The target is an HhH-GPD domain-containing protein from Halobacteria, or possibly one domain of it, and the binder is a nanobody.

Target sequence: MNSSLPFGNTSVCVNTIESLVDSEQAVSQANKGNVDQPEKRIQRFIEAIPELLDWLEDCGRSYPWRETTDPWEVYLAEILLQRTRGDAVEKIYSDVLQKFPDPDALARTSEGEIEDLVRSLGFVNHRTRTLADVGKIFTEEFNGEIPDSVEELKKPWRVGDYSARATQLFARGQPMALVDANFARVIGRILGYEMPSQPHKSDDVYALLEALTPDDPDIARSFNLAILDLGAMVCTPKNPDCQSCPVNSACDYYDSNRSGDDSSSKESPK

Starting nanobody: DVQLQESGGGLVQAGGSLRLSCAASGSFSDFAKTGWWRQAPGKEREFVARITSGGSTRLADSVKGRFTISIDSAENTLALQMNRLKPEDTAVYYCFAVKHSMYWGQGTQVTVSS

Computed backbone of the complex, before any changes:
Amino acid sequence: MNSSLPFGNTSVCVNTIESLVDSEQAVSQANKGNVDQPEKRIQRFIEAIPELLDWLEDCGRSYPWRETTDPWEVYLAEILLQRTRGDAVEKIYSDVLQKFPDPDALARTSEGEIEDLVRSLGFVNHRTRTLADVGKIFTEEFNGEIPDSVEELKKPWRVGDYSARATQLFARGQPMALVDANFARVIGRILGYEMPSQPHKSDDVYALLEALTPDDPDIARSFNLAILDLGAMVCTPKNPDCQSCPVNSACDYYDSNRSGDDSSSKESPK
Amino acid sequence: DVQLQESGGGLVQAGGSLRLSCAASGSFSDFAKTGWWRQAPGKEREFVARITSGGSTRLADSVKGRFTISIDSAENTLALQMNRLKPEDTAVYYCFAVKHSMYWGQGTQVTVSS
């Protein structure tokens, strides 16, 4: 990580995290998801956040869109990442930035040329249409500039809450919750929270993650990146590598699954 | 697609030294981060050290001043120099590498006798 960028500080202690999270609200939200002993579970999670942040620094992924605070560059990355892998996006990201340094450049580019640039990522018809609409709307309604708010960022076709919130968080330092399948899976497993079938549409899930997100630009950024990278590399949908998880000592899923051959260890919630 | 293999483990007396190596099927310069974790009997896996592609290092507090991590670009190996070994350093040591996924070696045993 470049130390000149607004990245998280790996020296963060538990007392600092406690002052930045809304633990009372997190406990209230945990009850709505039927978390066992929610006060203890939330406190153990908060105490583990410094280890999670250290893990990101030591083992987290590196991508070029994590090295910029330019909202346009982050926004483009989030659109390119829709329904595709980071390694595929990384291969074309520099070319995309060079071709589309601002919304006006995008608006002047034909749909055929946009399609050619993003073809290797798949989802080509949707991605091309989204990019064309971004160029049109930001040029016609926002003077050729990327707008300032989540709601304005969502105006182009198929730009949703995740992409808009990620832009504000990663580029502009607004401590916001991100919710997708990875966030729901990781947080749900750690807390023992019963996630709804569509977590990204649940006000309760957003309220939970907002309460858990430390209210500091750099720490919120690192916290969200750490959960993303845990979900991608450790806490995967199938066969999670709980042995290497930096927060396994705070994790309901890990407690429950390693005690599966001894019924006495399942009688007490952790 | 990435394979990692540790070597250099063994039995050593307290106060002694060992040098662990990790070989990769690809170039170590292609990974954003590489390093070592360890797992002592009956304990959780714990972080030991990592080095970034830019050469920045971090070591766990328990090994600071005693362990050194490095990459030999000519030999394409990751190394962990372990000095002033203590019985509590006894563990299986795992090499890891990160780019878009996290890759692990199979581990090498280090046993420090008192």

The site runs from the target's helical stretch W55 to C59 into the loop G60 to Y63, flanked by D87 and E90 on one side and by M233, Q243, S244, Y254 and R258 on the other. The nanobody meets it with both CDR and framework residues, numbered here sequentially along the chain. All structures and outcomes that follow are computed predictions for the interface, not measurements. Each variant is compared with its parent, the best design so far.

We begin with R58N+V98F. In the binder, R58 of CDR2 forms a salt bridge with the target's D58, while V98 of CDR3 packs against the target's C59, R61 and M233. The modeled complex suggests that the pair greatly loosens binding, and no reliable pose emerges. Losing the charge or crowding in a ring could each be responsible.

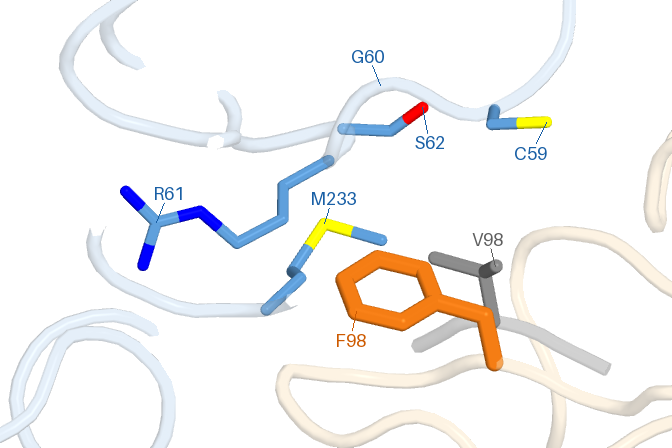
V98F beside target C59, R61 and M233, with the old side chain gray, the new one orange and target residues blue. The close-ups each come from a single predicted structure, whose polar contacts are dashed; some don't hold up in repeat predictions, and the text doesn't count them.

M102L alters a CDR3 methionine that rests on target C59 and M233. The change is predicted to be neutral for binding. Leucine keeps M233 and gives up C59, so that contact seems dispensable here. The starting design remains the parent.

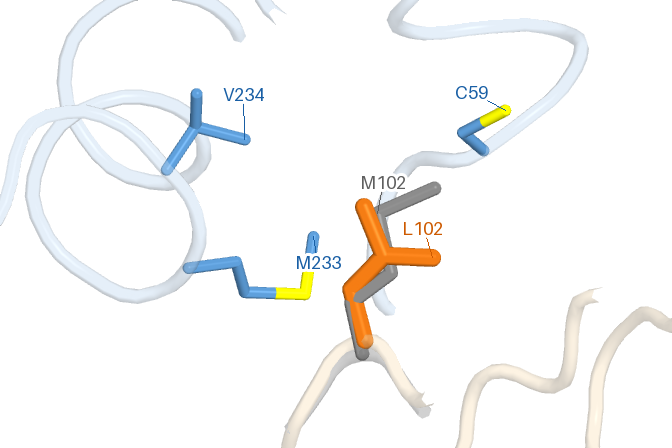
M102L with target C59, M233 and V234.

R58P replaces the arginine paired with target D58, this time alone. Predicted affinity declines sharply, and the binder finds no convincing placement. Proline removes the charge and may also distort the backbone.

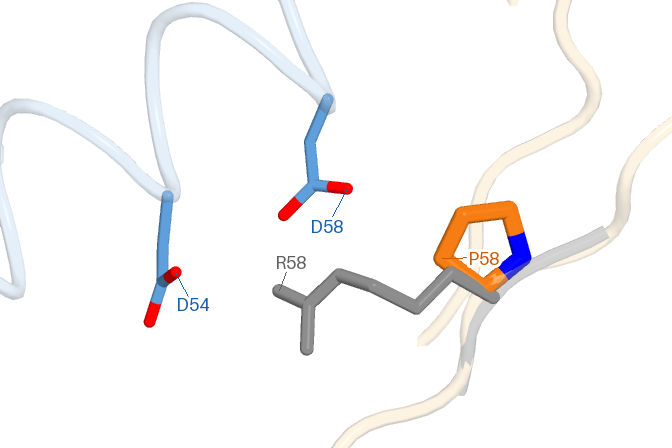
R58P laid onto the parent's pose, near target D54 and D58.

S53D changes a CDR2 serine that has no consistent contact with the target. The model suggests that it tightens binding, and this variant becomes the parent. The aspartate makes no steady contact either, but CDR3 gains some: binder K99 forms a backbone hydrogen bond with target S62 and a salt bridge with E90, and binder H100 bonds to the S62 backbone. The effect looks indirect, and the contacts do not reveal how it arises.

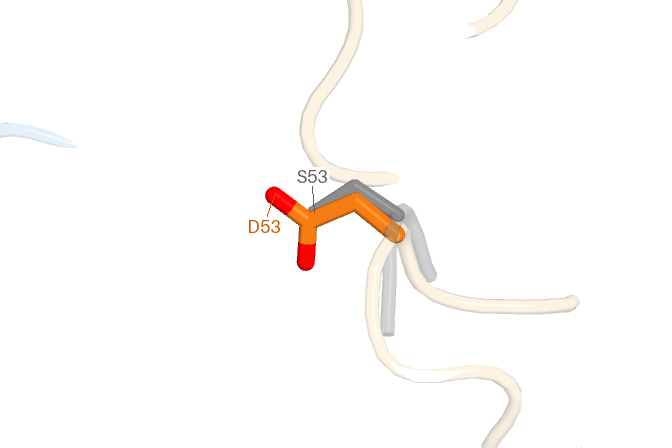
S53D, with no target residue close enough to draw.

A32T+K33Y falls in CDR1. Binder A32 only grazes target S62, whereas K33 hydrogen-bonds to the backbone of L56, E57 and G60 and lies against D58 and C59. The change is predicted to hurt binding badly, leaving no dependable pose. A lysine suits the exposed carbonyls at a helix end, so its loss is the likelier cause, though the threonine cannot be cleared.

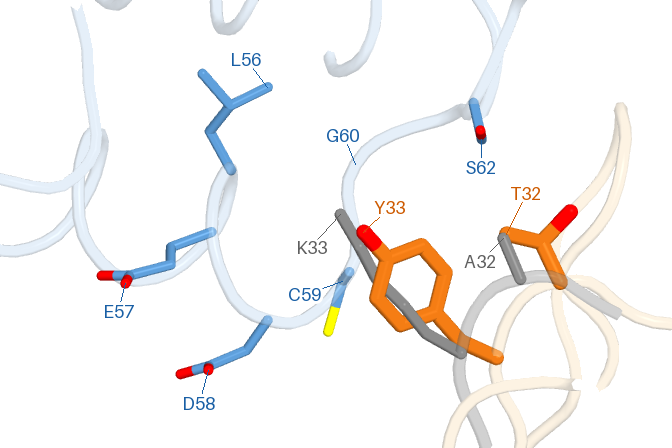
A32T+K33Y along target L56 to G60 and S62.

S56I swaps another CDR2 serine that stays clear of the target. The computed affinity holds roughly steady. Isoleucine also finds no lasting partner, which probably explains the indifference, and the mutation is not kept.

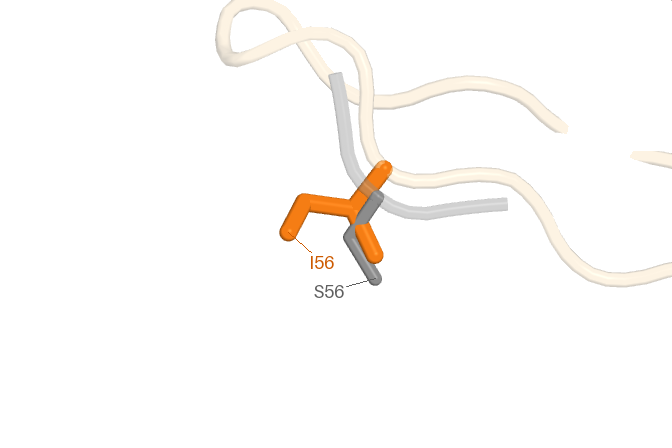
S56I, with no target residue within drawing range.

H100R replaces a CDR3 histidine that packs against target Y63, D87 and E90 and hydrogen-bonds to E90 and the S62 backbone. The modeled complex suggests looser binding. Arginine still lies on Y63 and D87 and makes a salt bridge with E90, but the S62 bond disappears, as do binder K99's links to S62 and E90. The longer side chain may be displacing its neighbor, costing more than the new charge pair returns.

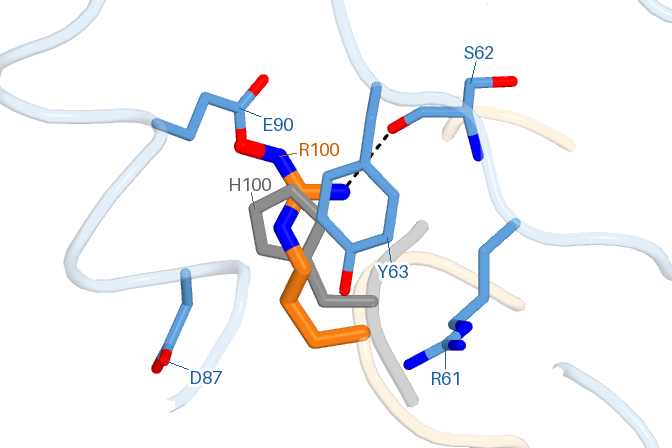
H100R among target S62, Y63, D87 and E90.

F96Y adds a hydroxyl to the binder ring that sits on target C59. This is expected to be about neutral for binding. Tyrosine keeps the packing and adds a hydrogen bond to the backbone of target D58, perhaps only repaying the cost of stripping water from the hydroxyl. The parent keeps its phenylalanine.

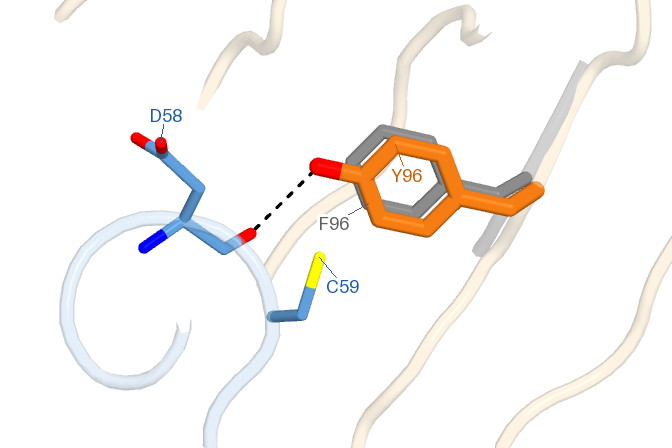
F96Y next to target D58 and C59.

R58T puts a short, branched residue in place of the arginine that bridges to target D58. For this variant, the predicted affinity declines. Threonine hardly reaches the aspartate, and binder H100 loses its bond to the S62 backbone. Every replacement tried here removes a long, positive side chain and fares worse, which suggests that the salt bridge matters.

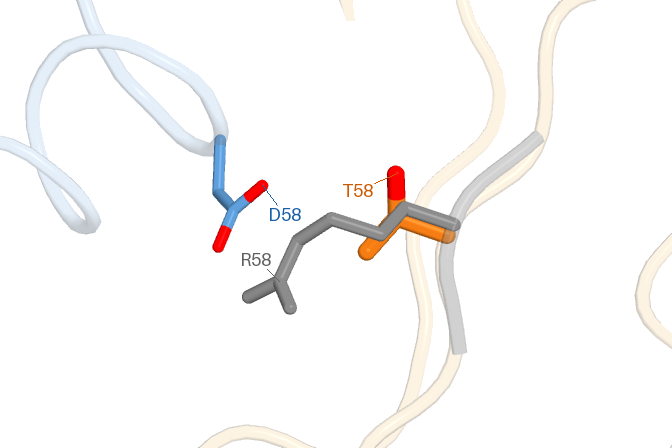
R58T facing target D58.

F96S removes the ring that covers target C59. The model points to much looser binding, with no trustworthy pose. Since tyrosine is tolerated and serine is not, the position probably needs aromatic bulk, whether to cover the cysteine or to support the nanobody's own surface.

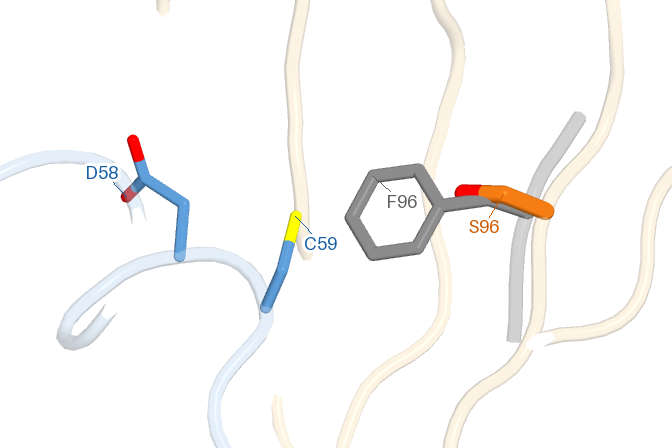
F96S beside target D58 and C59.

S101E changes a CDR3 serine that just brushes target M233. The mutation is predicted to help binding, and it joins S53D in the parent. Glutamate likewise only skims M233. In the framework, R45 gains a backbone hydrogen bond with target Q243, while E44 loses a bond to target N248 and W104 comes off target S244. The binder seems to settle a little differently, but these exchanges do not clearly explain the gain.

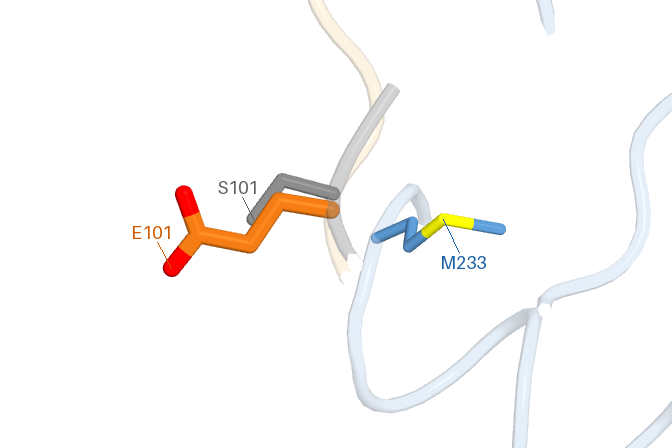
S101E near target M233.

G54E+M102R combines a CDR2 glycine that has no stable target contact with the methionine lying on target C59 and M233. The computed affinity improves, and both mutations are carried forward. Binder E54 makes no steady contact. R102 still packs on M233, hydrogen-bonds to its backbone and to S244, and forms a salt bridge with D241, while binder F47 now reaches C59. Arginine plausibly supplies methionine's greasy stem plus a tip suited to the polar rim, although no variant separates its contribution from that of G54E.

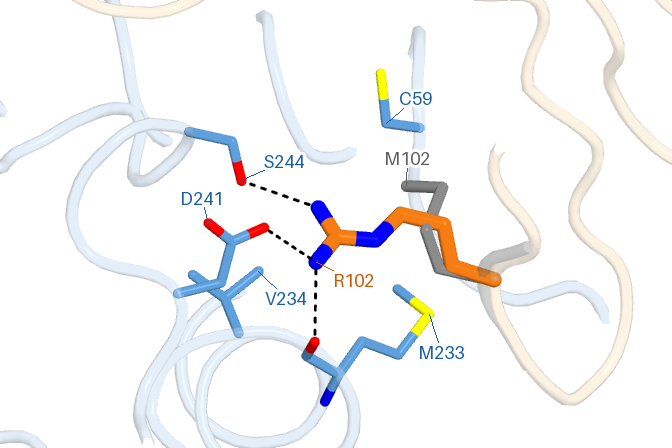
M102R with target C59, M233, D241 and S244.

H100I replaces the histidine that lies against target Y63, D87 and E90 and hydrogen-bonds to E90. The modeled complex suggests far looser binding. Isoleucine touches the same residues but cannot make the hydrogen bond, and binder E101 ends up near the like-charged target D87. Taken with H100R, this implies that the acidic patch prefers a compact, polar ring to either a hydrophobe or a long cation.

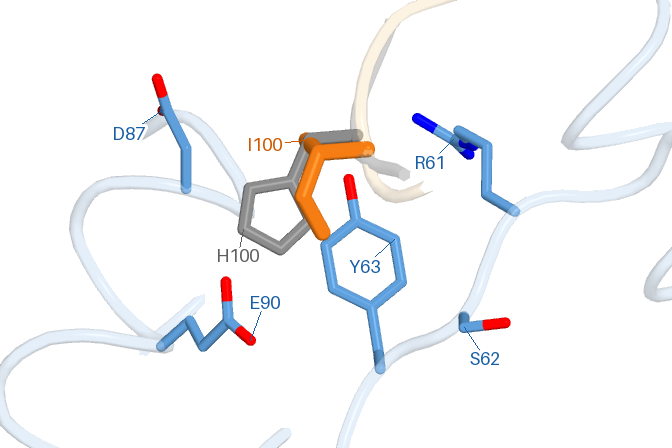
H100I among target Y63, D87 and E90.

V98M+R102Y alters the binder valine tucked against target C59, R61 and M233, along with the arginine engaging M233, D241 and S244. The change is predicted to hurt binding severely, and no credible pose is found. Tyrosine cannot form the D241 salt bridge, and methionine may overfill the valine's space. Both variants that enlarge V98 do very poorly, but each carries another mutation, so crowding remains a guess.

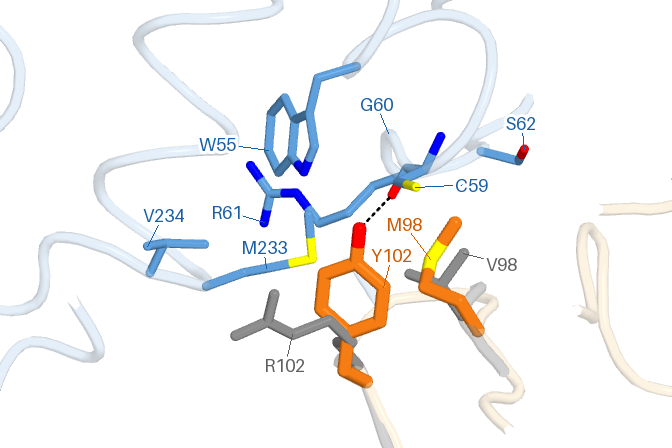
V98M+R102Y around target C59, R61, M233 and V234.

The best design overall is therefore S53D+G54E+S101E+M102R. It is predicted to bind far better than the start, with a confidently modeled interface in which binder E101 now forms a salt bridge with target R85.

Final nanobody: DVQLQESGGGLVQAGGSLRLSCAASGSFSDFAKTGWWRQAPGKEREFVARITDEGSTRLADSVKGRFTISIDSAENTLALQMNRLKPEDTAVYYCFAVKHERYWGQGTQVTVSS

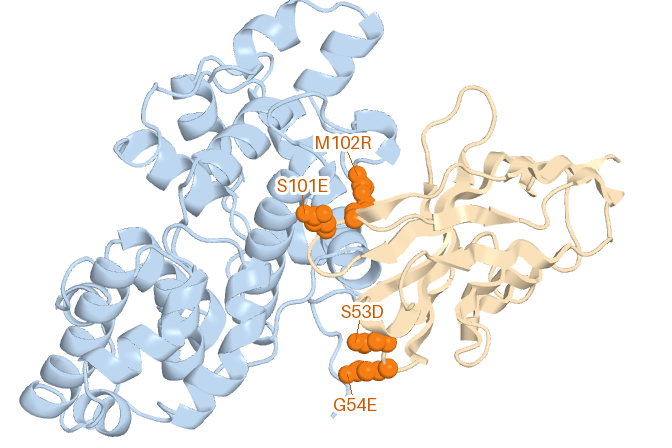
The final complex, with the target pale blue, the binder pale orange and the mutated side chains as orange spheres.

The predictions favor a binder that covers the target's C59 with nonpolar side chains and meets the surrounding acids with well-fitted polar ones. On the binder, that means an aromatic ring at 96, probably a small hydrophobe at 98, arginine at 58 for target D58, and probably lysine at 33 for the helix end. Histidine is preferred at 100, with K99 beside it engaging target S62 and E90. Arginine at 102, tested only alongside G54E, suits target M233, D241 and S244. Acidic residues at binder positions 53 and 101 are favored for less clear reasons, and position 56 appears permissive. The models argue against shrinking 96, removing the charge at 58, or putting arginine or isoleucine at 100, and more tentatively against adding bulk at 98.